Point mutations in a minibinder against a Bacteroidota GIY-YIG domain-containing protein

Target, a GIY-YIG domain-containing protein from Bacteroidota (possibly a single domain of it): MEYVVYILYSRRFDKTYVGCTSSIISRFHSHNTYATKGWTVRYRPWEVIHIAFFDTKPEALSKEKWFKTGAGRRHKDTLVQAFLKSN

Starting design, a minibinder of 93 residues: DEEAERLLRIAAAIQDVEKKVYGFDPKTDKPVKGVEDKEEAEVLISQANKLEKLVKKYLNSENEDIRELARNLLQVIRIARAILKDKKEEFSQ

Computed backbone of the complex, before any changes:
Amino acid sequence: MEYVVYILYSRRFDKTYVGCTSSIISRFHSHNTYATKGWTVRYRPWEVIHIAFFDTKPEALSKEKWFKTGAGRRHKDTLVQAFLKSN
Amino acid sequence: DEEAERLLRIAAAIQDVEKKVYGFDPKTDKPVKGVEDKEEAEVLISQANKLEKLVKKYLNSENEDIRELARNLLQVIRIARAILKDKKEEFSQ
Repeated sequence: MEYVVYILYSRRFDKTYVGCTSSIISRFHSHNTYATKGWTVRYRPWEVIHIAFFDTKPEALSKEKWFKTGAGRRHKDTLVQAFLKSN
Repeated sequence: DEEAERLLRIAAAIQDVEKKVYGFDPKTDKPVKGVEDKEEAEVLISQANKLEKLVKKYLNSENEDIRELARNLLQVIRIARAILKDKKEEFSQ
């Protein structure tokens, strides 16, 4: 469980971000609090709406790419709707 | 360290709840049997409540990264519980 694929959602801008990190503890930190560059800063604040854990980097990268496919985008939309419903 | 490992085990249990909520295994990208009736939804809601209480213990950790993971896990389990409550109501109708 050393690799994490996560989905962030910006309610304010209706944007999603799919990320992957090998250091789950430190990486979640940066998108709302510490990141000073990149387009993700532009769409703050972000909420975590999904996390998935993997034992190997190839598995995590494959999952990250899957969210860019048609099936993955549909599932991502389901996760967004679930988040919006719970708020 | 032991605090991080303990929180990661809680995260794994939260992922198991999510599999049932969405009927989907995020590791395999395959459908799995989701929640099928009111009783199962109630069991999963109770499990989500217990997991939330466990995660909350980490909100005051001295480690900034542990606090951030705890906040993120709370958000994830709260979303899952909201869906379970909706499913429980649907099964009751």

The site on the target includes a strand running from Glu47 to Phe54 and the loop residues Met1 and Asp55. Its helical parts are Ile24, Ile25, Phe28, His29 and His31, the pair Lys63 and Trp66, and a face extending from His75 to Ser86. All structures and binding outcomes here are computed, not measured, and may be mistaken. Each round mutates the incumbent, the best design so far, and is compared with it.

Round 1 makes Arg78Gln in the binder's third helix. The model cannot place the starting design on the target with confidence, so the arginine has no known partner. The mutation is predicted to weaken binding and is dropped. It removes a positive charge, but the mutant's placement is also uncertain, and no contact explains the result.

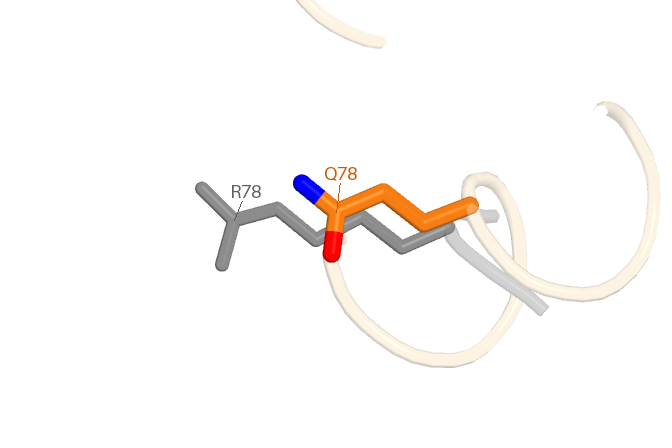
Arg78Gln, with the old side chain in gray and the new one in orange; target residues, blue in the close-ups, are too distant to be drawn here. Dashes in these pictures mark polar contacts in a single prediction; the description keeps to bonds found in a majority of the models.

Round 2 combines Ala11Leu + Glu18Lys in the binder's first helix, where neither residue has an assignable contact. By the model, this variant is less likely to bind and is discarded. Its position on the target remains unresolved, and the added bulk at 11 cannot be separated from the charge reversal at 18.

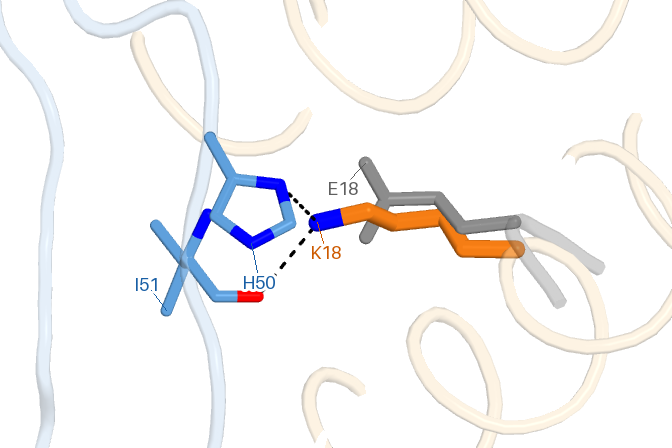
Glu18Lys, shown with target His50 and Ile51.

Round 3 tests Gln75Arg in the third helix, again with no reliable contacts for the old residue. Predicted binding is essentially unchanged, and the starting design stays. The longer, positively charged side chain does not by itself settle the binder in place.

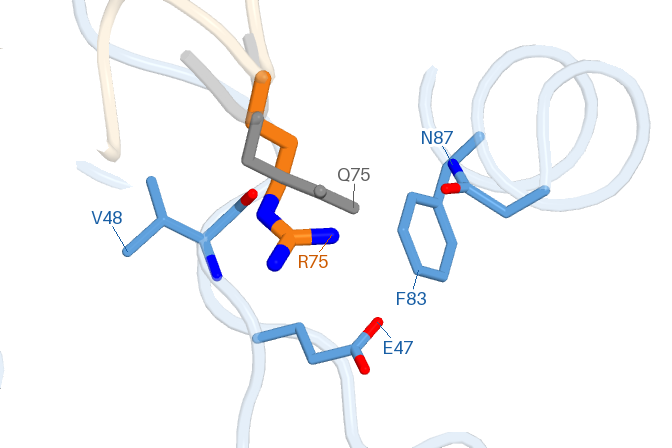
Gln75Arg, shown with target Glu47, Val48, Phe83 and Asn87.

Round 4 introduces Glu68Ile + Asn72Ile, replacing polar residues of the third helix whose partners are unknown. The variant is about as likely to bind as the incumbent, by the model, and is not kept. Contacts do emerge: binder Ile68 lies against target Phe28 and His29, and binder Ile72 against target Phe28, Val48 and Ile51. This largely nonpolar patch is a reasonable match for isoleucine, yet covering it brings no predicted gain.

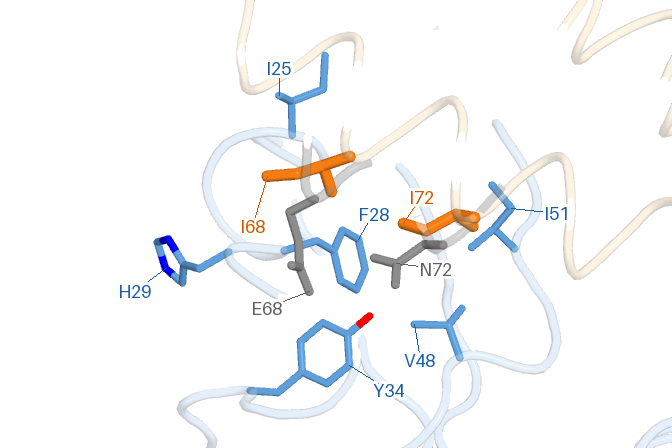
Glu68Ile + Asn72Ile, shown with target Ile25, Phe28, His29, Tyr34, Val48 and Ile51.

Round 5 makes Glu18Ser, at a first-helix position with no established contact. The model expects weaker binding, so the glutamate stays. With the placement still uncertain, the interface offers no explanation. Both variants lacking Glu18 fare worse, which may reflect a use for its charge or its tendency to form helix.

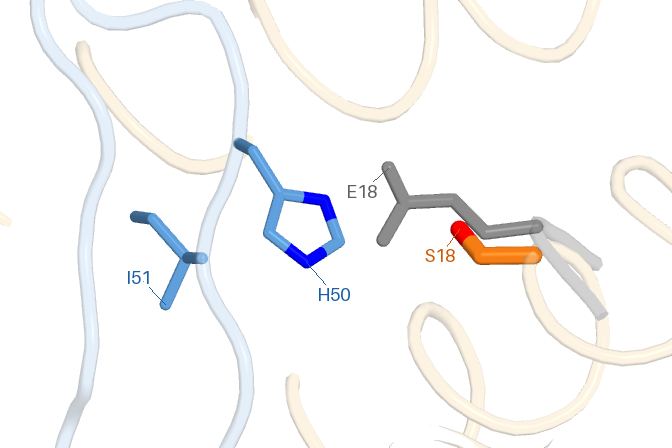
Glu18Ser, shown with target His50 and Ile51.

Round 6 pairs Phe24Tyr + Asp65Thr, in a binder loop and the third helix respectively, neither with known partners. Together they are predicted to weaken binding and are set aside. The mutant has no dependable placement, leaving it open whether the added ring hydroxyl, the lost carboxylate or both are responsible.

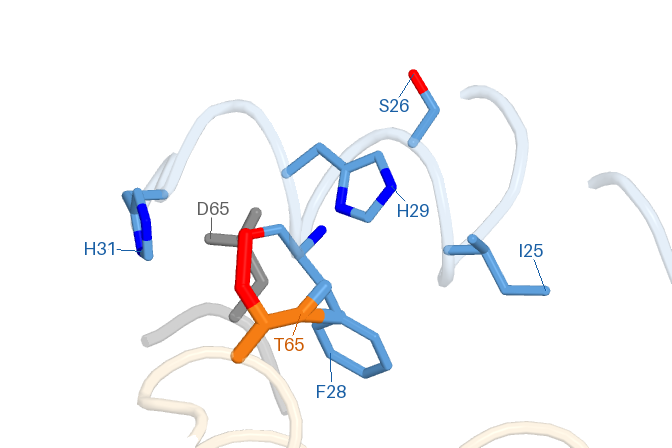
Asp65Thr, shown with target Ile25, Ser26, Phe28, His29 and His31.

Round 7 brings in Ala11Trp + Ile79Trp, in the first and third helices, where the old contacts are likewise undefined. The model rates this design less likely to bind, and it is dropped. Large indole rings could crowd the interface or the binder itself, but the complex is too uncertain to show this or to implicate either mutation.

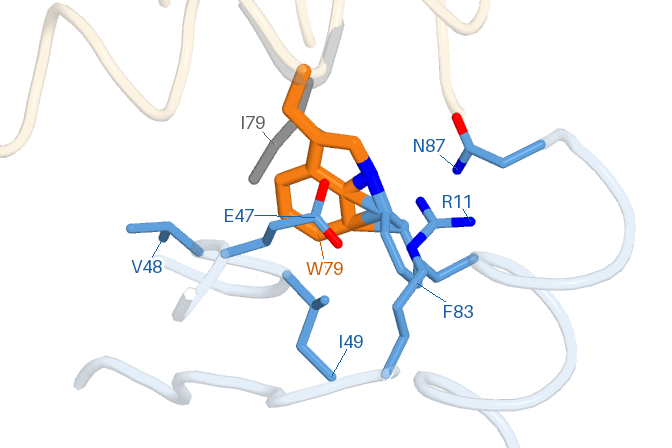
Ile79Trp, with the old binder laid onto the new pose, shown with target Arg11, Glu47, Val48, Ile49, Phe83 and Asn87.

Round 8 makes Phe24Leu in the binder loop, where the phenylalanine has no assignable partner. This mutation is predicted to strengthen binding greatly, and the mutant becomes the incumbent. The model now places the binder, with its Leu24 resting against target Trp66 and His75. A likely reason is that a compact, flexible aliphatic side chain fits against these rings where a larger, rigid aromatic one does not. That reading is also compatible with the tyrosine variant of round 6.

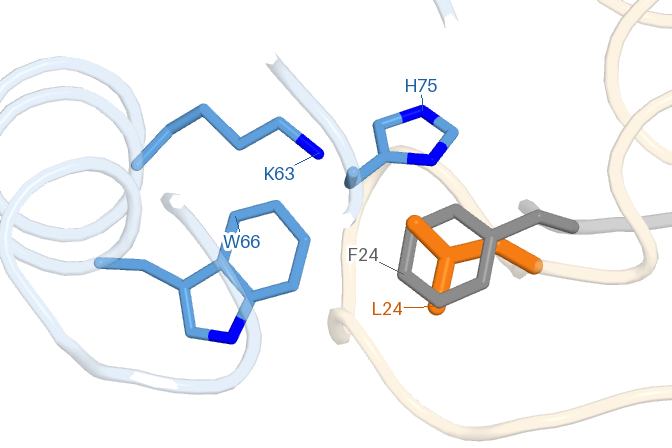
Phe24Leu, shown with target Lys63, Trp66 and His75.

Round 9 tests Leu24Gln, replacing the leucine that contacts target Trp66 and His75. Binding is predicted to weaken, and Leu24 is retained. The glutamine still reaches both rings and adds a hydrogen bond to His75, while binder Tyr22 gains contact with target Ala82. The hydrogen bond probably fails to repay the cost of putting a polar amide where a nonpolar side chain sat. More contacts need not mean a better design.

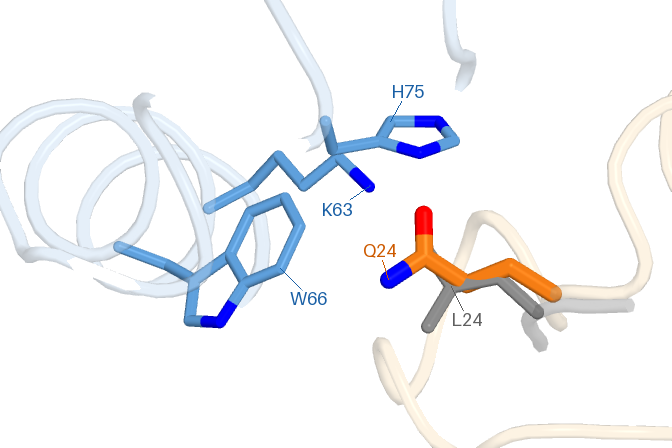
Leu24Gln, shown with target Lys63, Trp66 and His75.

Round 10 combines Val21Ala + Gln75Arg. Binder Val21, in the first helix, has no persistent target contact, and binder Gln75 hydrogen-bonds to target Glu47. The pair makes binding more likely, by the model, and both mutations are carried forward. Ala21 also stays clear of the target, whereas Arg75 lies along target Glu47 and Phe83 and hydrogen-bonds to the backbone of Val48. Elsewhere, binder Glu68 gains contact with target Phe28 and a hydrogen bond to the His29 backbone, and binder Ile79 meets target Leu79. Binder Tyr22, Lys27 and Asn72 lose touch with target Thr78, Phe54 and Phe28, respectively.

Arginine plausibly suits this spot because its long stem can cover nonpolar surface while its charged tip approaches an acid and a backbone carbonyl. Its lack of effect in round 3 may reflect the unsettled binder of that round. Neither mutation is tested alone on the Leu24 design, however, so the credit belongs to the pair.

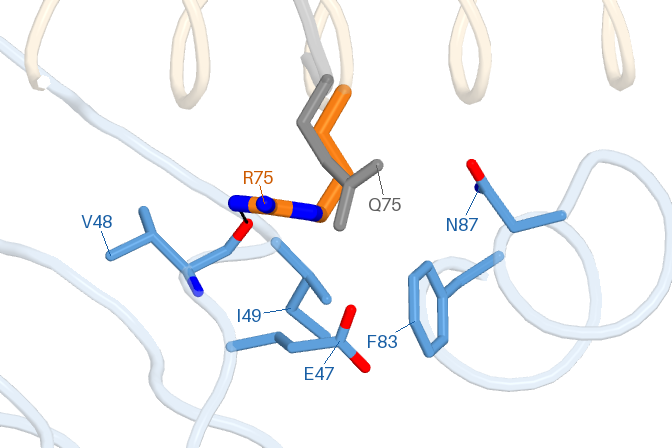
Gln75Arg, shown with target Glu47, Val48, Ile49, Phe83 and Asn87.

Round 11 makes Ala82Val in the third helix, where the binder's alanine only grazes target Ala82 and Ser86. The model predicts stronger binding, and this design takes over as incumbent. Val82 sits against target Ala82, Lys85 and Ser86, and its extra methyl groups probably fill space left open between the helices. Farther away, binder Lys27 regains target Phe54, and binder Asp65 and Leu69 meet target His29 and Phe28, respectively, suggesting closer seating overall.

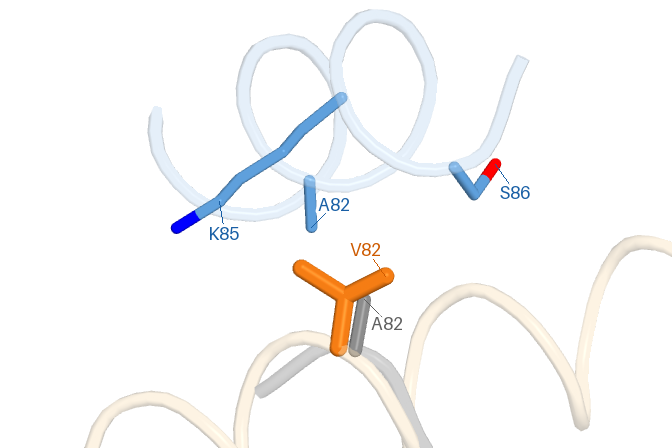
Binder Ala82Val, shown with target Ala82, Lys85 and Ser86.

Round 12 tests Glu68Asp, shortening a third-helix side chain that now only brushes target Phe28 and His31. Predicted binding hardly moves, and the incumbent stands. Asp68 contacts target His29 and hydrogen-bonds to it, but binder Asp65 loses its packing against the same histidine. One acid seems to take over from the other with no net benefit.

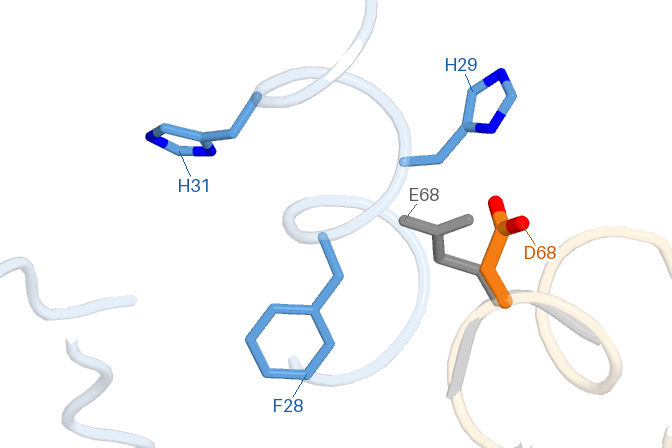
Glu68Asp, shown with target Phe28, His29 and His31.

Round 13 makes Ala11Met, at a first-helix position touching target Phe53. The mutant is neither more nor less likely to bind, by the model, and is not adopted. Met11 touches the same ring without finding a new partner, while binder Asp65 and Leu69 slip away from target His29 and Phe28. There appears to be room for a flexible side chain here, but little to gain from it.

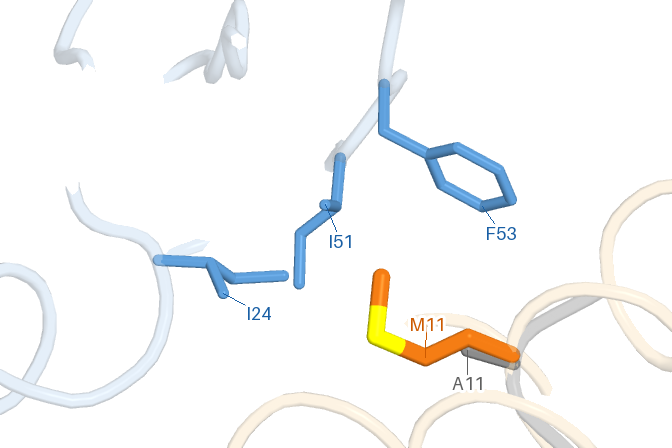
Ala11Met, shown with target Ile24, Ile51 and Phe53.

Round 14 introduces Tyr22Glu + Arg75Asn. Binder Tyr22, in the first helix, lies against target His75 and Leu79. Binder Arg75 contacts target Glu47 and Phe83, with a salt bridge to Glu47 and a hydrogen bond to the Val48 backbone. The combination is predicted to weaken binding and is rejected. Glu22 touches and hydrogen-bonds to target His75 but gives up Leu79, and Asn75 keeps only the backbone hydrogen bond. Binder Leu24 comes away from target Trp66 and His75, and binder Leu8 from target Phe53. In exchange, binder Ala12 meets target Met1, and binder Gln15 touches target Ala52 and hydrogen-bonds to the Phe53 backbone. The lost nonpolar contacts and salt bridge probably outweigh these gains, although neither mutation can be blamed alone.

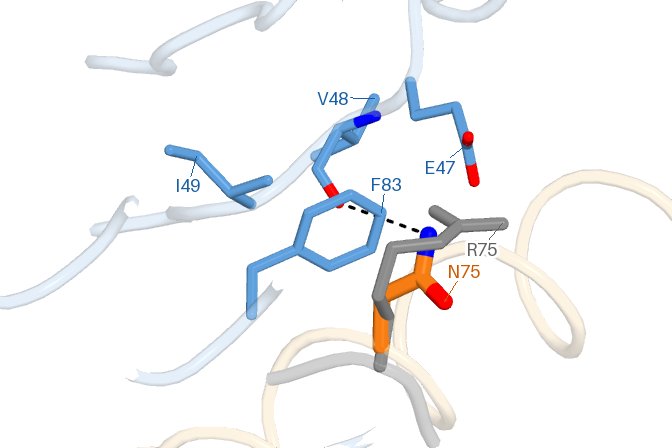
Arg75Asn, shown with target Glu47, Val48, Ile49 and Phe83.

Round 15 tests Asp65Glu. The binder's aspartate contacts target Phe28 and His29 and hydrogen-bonds to the histidine. The model sees no real change in binding, so Asp65 remains. The longer glutamate moves to target Ile25 and Ser26, binder Glu64 picks up target His29, and binder Leu69 loses target Phe28. This end of the interface appears to accept several comparable arrangements.

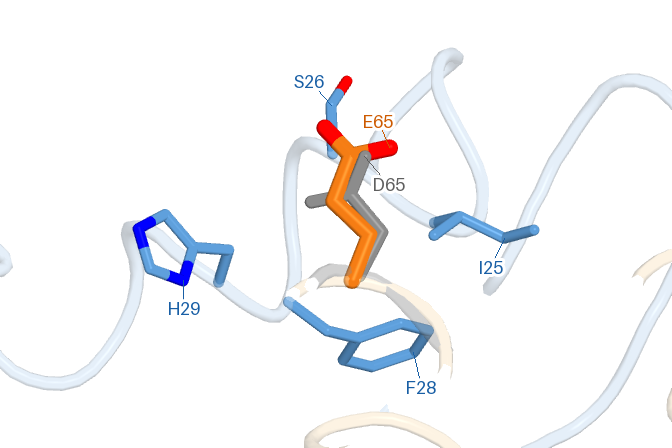
Asp65Glu, shown with target Ile25, Ser26, Phe28 and His29.

Round 16 makes Leu24Ile, at the binder loop residue resting on target Trp66 and His75. Predicted binding holds level, and the leucine is kept. Ile24 contacts the same rings, while binder Asp65 gains target Ser26 and binder Ile83 loses target Thr78. Set beside phenylalanine and glutamine, this suggests that size and aliphatic character matter more than the exact branching.

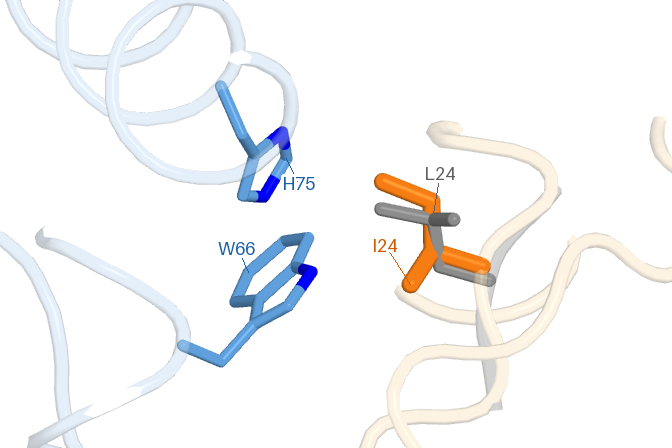
Leu24Ile, shown with target Trp66 and His75.

The best design overall is that of round 11, carrying Val21Ala + Phe24Leu + Gln75Arg + Ala82Val. By the model, it is far more likely to bind than the starting design, and its interface is predicted with confidence.

Final design: DEEAERLLRIAAAIQDVEKKAYGLDPKTDKPVKGVEDKEEAEVLISQANKLEKLVKKYLNSENEDIRELARNLLRVIRIARVILKDKKEEFSQ

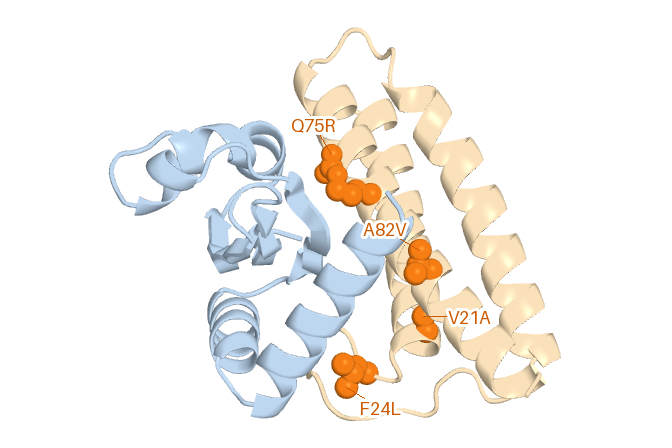
The whole final complex, with the target in pale blue, the binder in pale orange and the side chains that differ from the start as orange spheres.

For this target, the predictions most clearly favor a medium-sized aliphatic residue, leucine or isoleucine, at binder position 24, against target Trp66 and His75. They also favor valine over alanine at binder position 82, facing target Ala82, Lys85 and Ser86. Arginine at binder position 75, pairing with target Glu47, and tyrosine at 22, covering target His75 and Leu79, appear worth keeping, though the evidence for each comes from paired mutations.

The rest of the modelled interface is less directly tested. Binder Val76, Ile79 and Ile83 present nonpolar side chains to target Ile49 through Ile51 and to the helical face of Thr78, Leu79, Ala82 and Phe83. Binder Leu8 and Ala11 meet target Phe53, binder Leu69 meets target Phe28, and binder Asp29 and Asp86 form salt bridges with target Lys63 and Lys85, respectively. Either acid serves at binder positions 65 and 68, and methionine at 11 adds nothing. The predictions argue against phenylalanine or glutamine at binder position 24 and, more tentatively, against giving up nonpolar contact for an extra hydrogen bond.